Client: The target is a carboxypeptidase regulatory-like domain-containing protein from Pirellulaceae.

Target sequence: MYRFLFSGLVLLVATTSWGCGSQGAFDTSPVHGKVTFEGEPVIEGTIDFLPIAASDSQEMGKPAAATIAEDGTYSAGTYASGDGVVPGRKRVQYSAPLPEDTRENAGKKPSPYVGFEIEPTEIEVQSGDNEIDFVLTKPKKSR

Starting minibinder: SKEEEKREKLEELEDEMERNIEWIAIYAFALGYELREAEEEGVFGEGGFNLSLKRFKAFARELKYNIRRYIIVLEED

Predicted complex (target, then binder):
């Protein structure tokens, strides 16, 4: 009789303890900062964060993203805007905004940041607050 | 030279398209994961799904844009 209650409790605890400190969702940590190009704020575009398998365990990380605000700041999200990034190593990608793909957009100028690279290209997200600033650079030419 | 500039433009676009394809695959996998979680857990992570779908569409649109630019550069004399 007592074994049924104990076994049921252990199953529930094991479920919640084993990687379900976040039930069906990974725990996230705040990741925010500024984006600049040659000392000026970058006020458009999106940053994407790709988990890099740096753990010994089976990796099930999720990508995260941040839309850069008009003041040059960003706050990354995974499950909702600004809710943070799962801790771990990330590869970082900047994407400039593109006009809607319509025939009427022929006269619209592309973003000056199209094709720009972001530095650093890899970061480590820690548990707790992460303030990480990025710098855009023009694409390097082959030498 | 004009030929060298054309070649460099094509190479840059090829690199961008390869990156677009990589990110499309990343977010396609993330979308599939969210749907499998919903089926197995009975709980749909709407916020995570919508964010991944938004990014998937953005990279798909970028790829389409780069393909069009690639064709335009190829057809320049």
């Amino acid at each position: 009789m007592y074994r049924f209650l104990f076994s049921g409790l252990v199953l529930l605890v094991a479920t919640t303890s084993w990687g379900c400190g976040s039930q069906g969702a990974f725990d996230t940590s705040p990741v925010h900062g500024k984006v600049t190009f040659e000392g000026e704020p970058v006020i458009e575009g999106t940053i994407d964060f790709l988990p890099i398998a740096a753990s010994d365990s089976q990796e099930m990380g999720k990508p995260a993203a941040a839309t850069i605000a008009e003041d040059g700041t960003y706050s990354a999200g995974t499950y909702a805007s600004g809710d943070g990034v799962v801790p771990g190593r990330k590869r970082v990608q900047y994407s400039a905004p593109l006009p809607e793909d319509t025939r009427e957009n022929a006269g619209k100028k592309p973003s000056p940041y199209v094709g720009f690279e972001i530095e650093p290209t890899e970061i480590e997200v820690q548990s707790g607050d992460n303030e990480i600033d990025f710098v855009l650079t023009k694409p390097k030419k082959s030498r | 030279s004009k030929e060298e500039e054309k070649r460099e433009k094509l190479e840059e676009l090829e690199d961008e398209m390869e990156r677009n394809i990589e990110w499309i695959a990343i977010y396609a996998f993330a979308l599939g994961y969210e749907l499998r979680e919903a089926e197995e857990e009975g709980v749909f992570g709407e916020g995570g799904f919508n964010l991944s779908l938004k990014r998937f569409k953005a990279f798909a649109r970028e790829l389409k844009y780069n393909i069009r630019r690639y064709i335009i550069v190829l057809e320049e004399d």

Consultant: All structures and binding outcomes here are predictions, with no measurements behind them.

Client: What do Trp23Gln and Arg55Trp do to the binder?

Consultant: Trp23 rests against target Asp48, Phe49, Leu50 and Gln93, while Arg55 touches target Thr46 and Ala65 and forms a salt bridge with Asp48. Computed binding goes down sharply. No reliable pose emerges, perhaps because a broad ring contact and a charge pair disappear together.

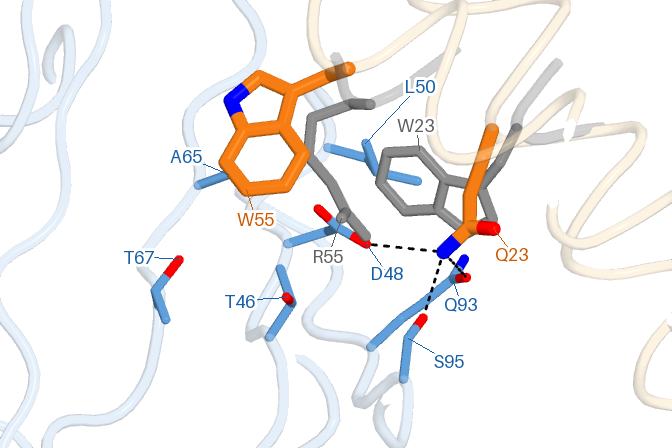
Trp23Gln and Arg55Trp, with old side chains gray, new ones orange, and target residues including Asp48 and Leu50 blue. In every panel, a dashed line is a polar contact in that particular model; the discussion ignores those that don't recur across predictions.

Client: And Leu51Asn with Ser52Arg?

Consultant: Leu51 touches target Thr78, and Ser52 has no stable partner. Computed binding goes down. Asn51 hydrogen-bonds to the target backbone at Thr78 and Tyr79, and Arg52 at Pro63 and Thr78. These bonds may not repay the cost of taking polar groups out of water.

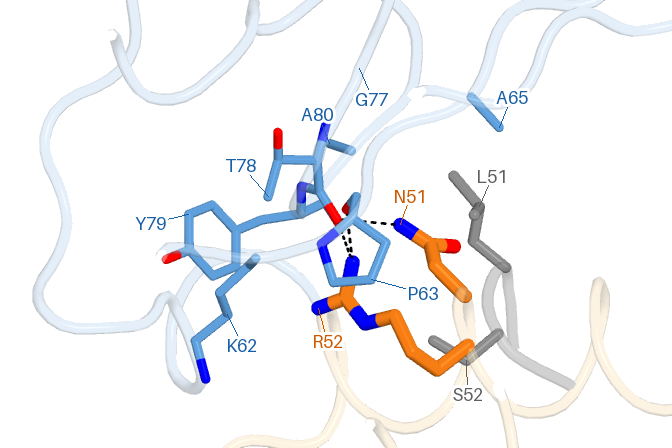
Leu51Asn and Ser52Arg beside target Pro63, Thr78 and Tyr79.

Client: What about Glu8Gln and Phe59Leu?

Consultant: Glu8 pairs with target Lys141, and Phe59 lies against target Asp48. Computed binding drops steeply. Gln8 loses the salt bridge and Leu59 only grazes target Gln93 and Ser95; either loss could matter.

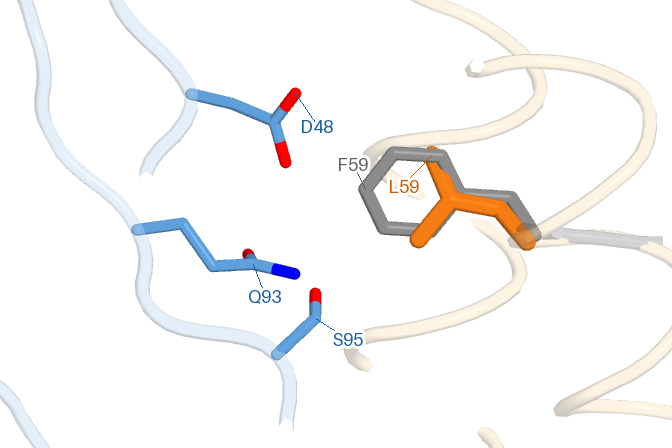
Phe59Leu with target Asp48, Gln93 and Ser95.

Client: How does Gly47Ala fare?

Consultant: Gly47, in the binder's second helix, just brushes target Tyr79. Computed binding goes up, making this the best design so far. The pose shifts, Ala47 meets target Ala80, and binder Ser52 hydrogen-bonds to target Lys62. The methyl group probably adds packing and steadies the helix.

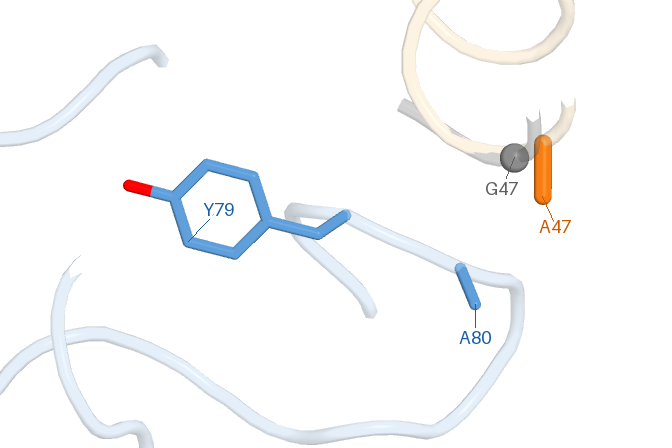
Gly47Ala near target Tyr79 and Ala80, with the old binder overlaid on the new pose.

Client: Keeping Ala47, what about Glu8Tyr and Arg55Thr?

Consultant: Glu8 now lacks a regular partner, while Arg55 still pairs with target Asp48. There is a large fall in computed binding. In a different pose, Tyr8 skims target Lys141, and Thr55 hydrogen-bonds to target Asp48 and touches Ser95. A short, neutral side chain may be a poor substitute for the salt bridge.

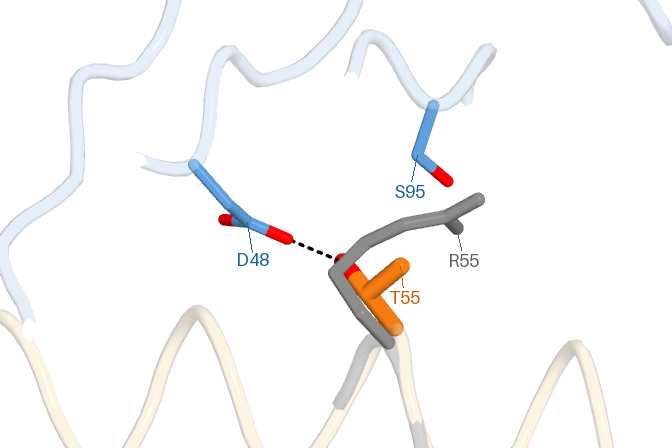
Arg55Thr near target Asp48 and Ser95, with the old binder overlaid on the new pose.

Client: What does Gly45Gln do?

Consultant: Gly45 sits in the binder's loop without a lasting target contact. Computed binding goes down, although Gln45 reaches target Tyr79 and binder Phe29 meets target Met60. The contacts don't explain the decline.

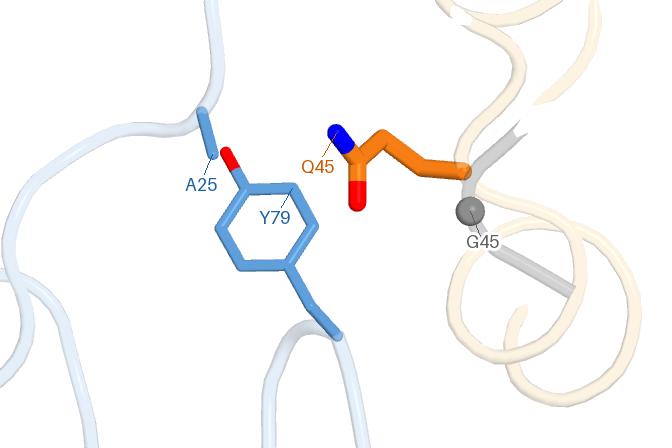
Gly45Gln with target Ala25 and Tyr79.

Client: And Ala47Phe with Lys64Arg?

Consultant: Ala47 touches target Ala80, and Lys64 pairs with target Asp101. This variant sends computed binding far down. Phe47 spreads over target Tyr79, Ala80 and Ser81, but the pose shifts and Arg64 has no partner. Hydrogen bonds from binder Gly48 to target Tyr79 and binder Ser52 to target Lys62 also vanish, so the ring may be displacing its neighbors.

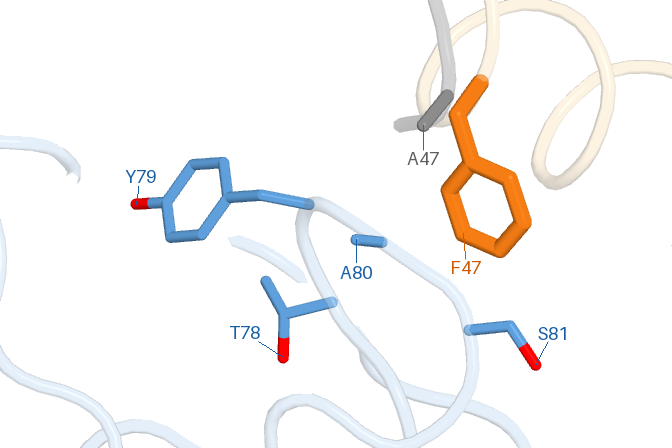
Ala47Phe beside target Tyr79, Ala80 and Ser81.

Client: What happens with Ile26Tyr and Phe59Tyr?

Consultant: Ile26 sits against target Leu50 and Pro63, and Phe59 against target Asp48. Computed binding falls heavily, leaving no dependable pose. Crowding by the larger side chains is plausible, though neither mutation can be singled out.

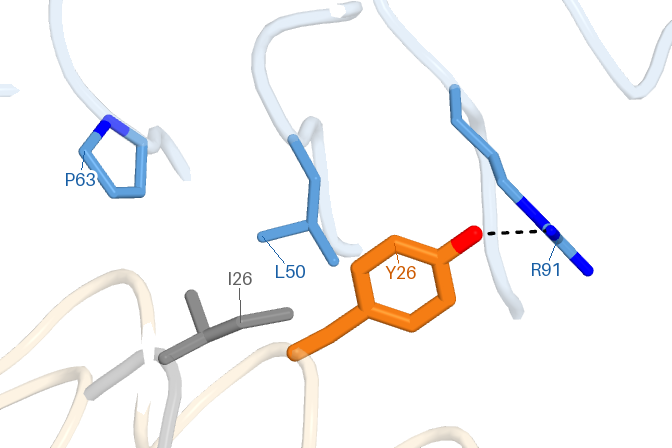
Ile26Tyr with target Leu50, Pro63 and Arg91.

Client: And Glu16Gln with Ile26Gly?

Consultant: Both are in the first helix, where Glu16 has no stable partner and Ile26 covers target Leu50 and Pro63. Computed binding goes up, and both mutations join Ala47 in the best design so far. Gln16 meets target Gly115, while Gly26 hardly reaches Leu50. Binder Glu12, Arg19 and Trp23 gain target Pro139, Glu117 and Arg91, respectively, as some contacts at binder positions 47, 48 and 52 are lost. Shedding bulk or charge may let the helix settle into this shifted pose.

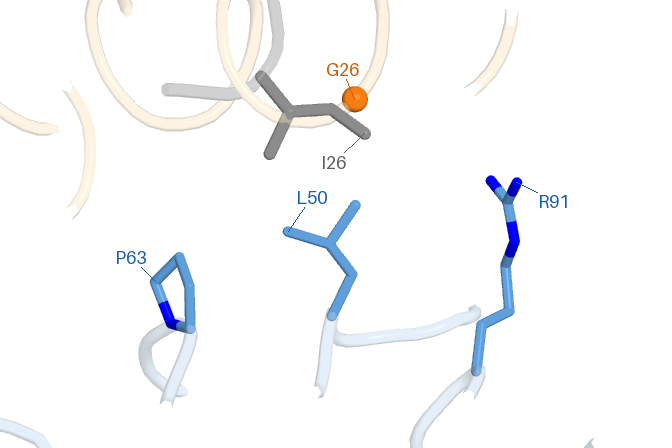
Ile26Gly with target Leu50, Pro63 and Arg91.

Client: From there, what does Arg55Tyr do alone?

Consultant: Arg55 lies against target Thr46 and Ala65 and pairs with Asp48. Computed binding goes down sharply, with no trustworthy pose. This suggests that the acidic site on the target's strand needs arginine's charge and reach, which tyrosine cannot supply.

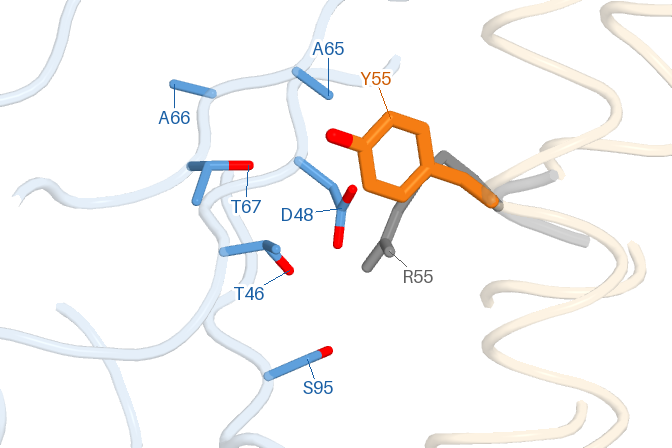
Arg55Tyr among target Thr46, Asp48 and Ala65.

Client: What about Arg19Asp and Trp23Arg?

Consultant: Arg19 bonds to target Glu117 and the Gly115 backbone; Trp23 spans target Asp48, Leu50, Arg91, Val92 and Gln93. Computed binding plunges, and the binder's placement becomes uncertain. Asp19 may repel target Glu117, while Arg23 would replace a flat ring with a positive charge near target Arg91.

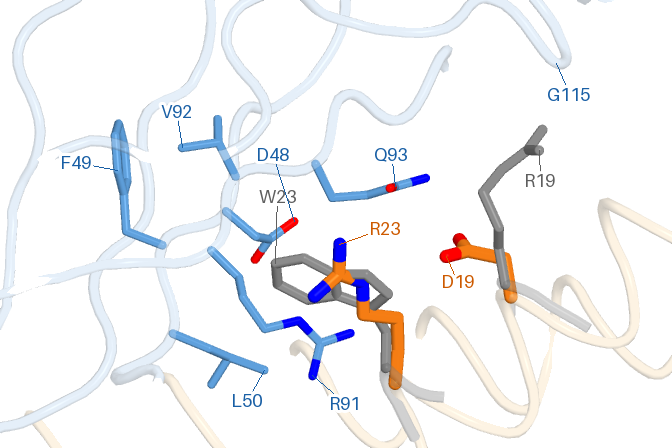
Trp23Arg and Arg19Asp near target Leu50, Arg91 and Gly115, with the variant overlaid on the earlier pose.

Client: And Glu11Ile?

Consultant: Glu11 only grazes target Arg143. Computed binding holds about level. Ile11 makes similarly faint contact with target Ser142, so the position probably contributes little, and Glu11 stays.

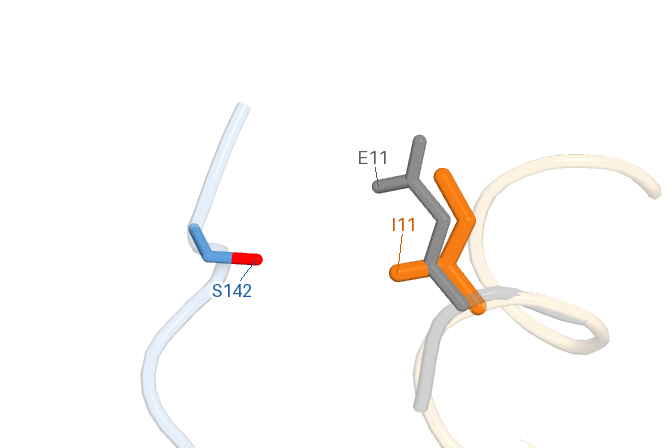
Glu11Ile beside target Ser142.

Client: How do Trp23Leu and Arg36Ala fare?

Consultant: Trp23 covers its patch on the target's strands, whereas Arg36 has no regular contact. Computed binding goes far down. Leu23 retains target Asp48, Leu50 and Gln93 but misses Arg91 and Val92, and binder Glu12 and Leu51 lose packing too. The smaller side chain at 23 is the likelier cause, though it isn't isolated.

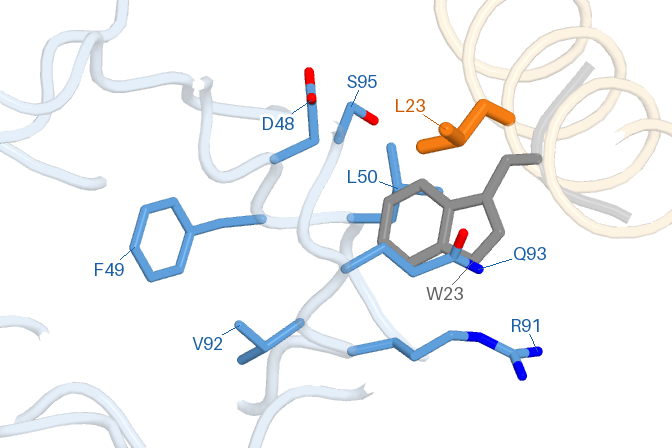
Trp23Leu with target Asp48, Leu50, Arg91, Val92 and Gln93.

Client: What if Trp23Arg comes with Glu12Asp?

Consultant: Glu12 touches target Pro139, and Trp23 holds the same strand patch. Again computed binding drops steeply, without a credible pose. Every variant replacing Trp23 fares this badly, which points to the ring, although each carries a second mutation.

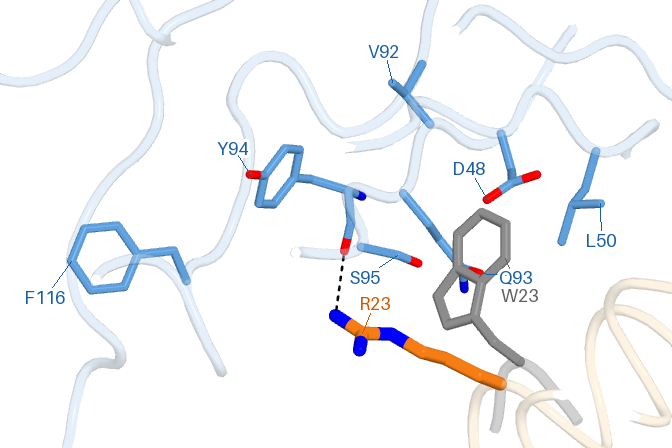
Trp23Arg with target Asp48, Leu50, Val92 and Gln93.

Client: And Glu41His with Ile72Tyr?

Consultant: Neither original residue consistently touches the target. Computed binding is essentially unchanged, so neither mutation is kept. His41 stays free and Tyr72 reaches target Ala106 and Gly107, while binder Glu37 loses its salt bridge to target Lys62. Gains and losses may cancel.

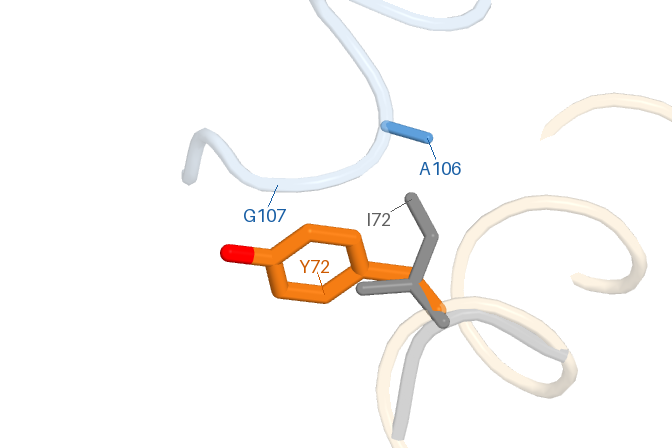
Ile72Tyr near target Ala106 and Gly107, with the old binder overlaid on the new pose.

Client: What about Gly45Gln together with Gly48Ala?

Consultant: Gly45 has no stable partner, and Gly48 skims target Thr78 and Tyr79. Computed binding goes up, and both mutations enter the best design so far. Gln45 hydrogen-bonds to the backbone of target Gln23 and touches Ala25, and both new side chains lie against target Tyr79, although binder Arg19 loses its salt bridge. Fuller packing around that ring may explain the gain. Since Gly45Gln alone lowers computed binding in an earlier variant, the difference could lie in Ala48 or the intervening mutations.

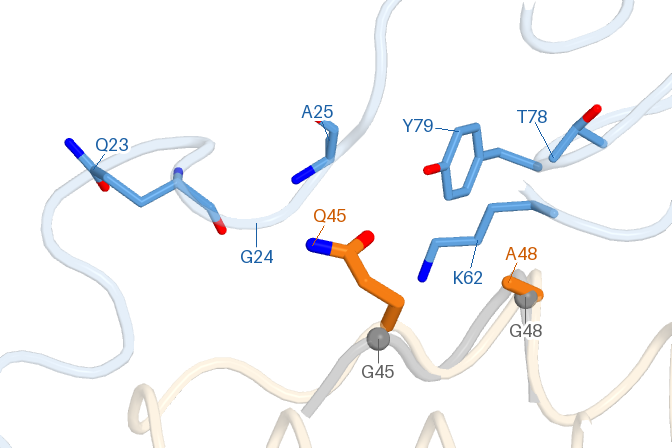
Gly45Gln and Gly48Ala beside target Gln23, Ala25 and Tyr79.

Client: On that design, what do Phe59Asn and Arg68Tyr do?

Consultant: Phe59 touches target Asp48 and Gln93, and Arg68 pairs with target Asp101. Computed binding stays much the same, and the pair is left out. Asn59 hydrogen-bonds to target Gln93, while Tyr68 lies along target Thr102, Arg103 and Ala106, possibly making up for the old contacts.

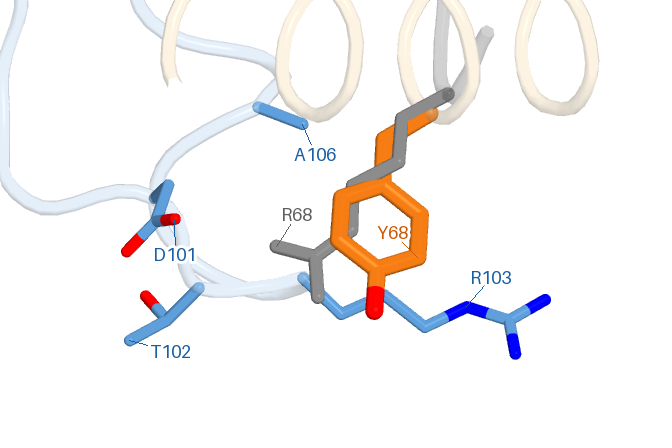
Arg68Tyr with target Asp101, Thr102, Arg103 and Ala106.

Client: And Glu11Arg with Tyr65Phe?

Consultant: Glu11 brushes target Ser142, and Tyr65 rests on target Leu98. There is no clear change in computed binding, so neither is adopted. Arg11 hydrogen-bonds to target Ser142 as binder Asp15 lets go of it. Phe65 covers target Leu98 and Pro99, suggesting that the hydroxyl is dispensable.

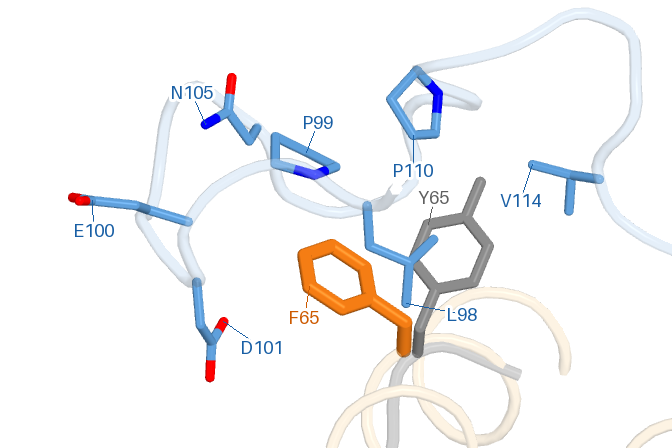
Tyr65Phe near target Leu98 and Pro99.

Client: What about Ala30Met and Glu34Ala?

Consultant: Ala30 touches target Pro63, and Glu34 pairs with target Lys62. Computed binding remains about level, leaving the best design so far in place. Met30 extends to target Pro51 and Met60, while Ala34 has no partner. Added nonpolar packing may offset the lost charge pair.

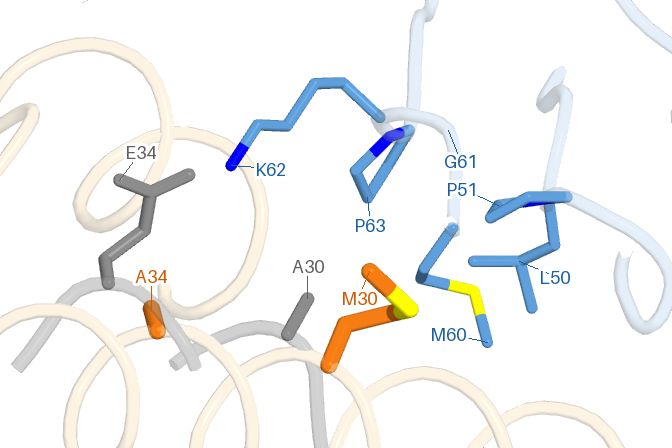
Ala30Met and Glu34Ala with target Pro51, Met60, Lys62 and Pro63.

Client: Which design ranks highest overall?

Consultant: The one carrying Glu16Gln, Ile26Gly, Gly45Gln, Gly47Ala and Gly48Ala, whose computed binding is far above the start's and whose interface is confidently predicted.

Its sequence is: SKEEEKREKLEELEDQMERNIEWIAGYAFALGYELREAEEEGVFQEAAFNLSLKRFKAFARELKYNIRRYIIVLEED

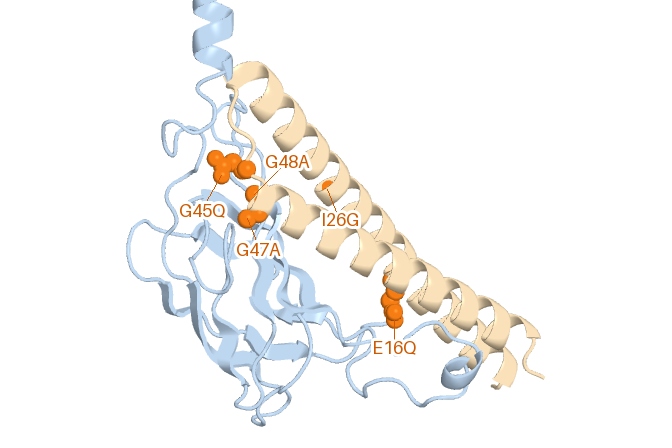
The final complex, with the target pale blue, the binder pale orange and side chains that differ from the start as orange spheres.

Client: So what does this target want from a binder?

Consultant: The predictions favor two anchors on the target's strands: a broad aromatic, binder Trp23, over target Leu50, Arg91 and Gln93, and a long positive side chain, binder Arg55, against target Asp48. Binder Tyr27 also hydrogen-bonds to that aspartate, though no variant tests it.

Around these, they favor small residues where the helices approach the target: alanine at binder position 47, glycine at 26 together with Gln16, and alanine at 48 together with Gln45 beside target Tyr79. Binder positions 11, 30, 34, 41, 65, 68 and 72 appear tolerant of the changes tried, while position 59 gives mixed results.

The predictions argue against replacing either anchor and, less certainly because the mutations come in pairs, against large rings at 26 or 47 and the polar combination of Asn51 and Arg52. Extra contacts alone do not ensure that computed binding goes up.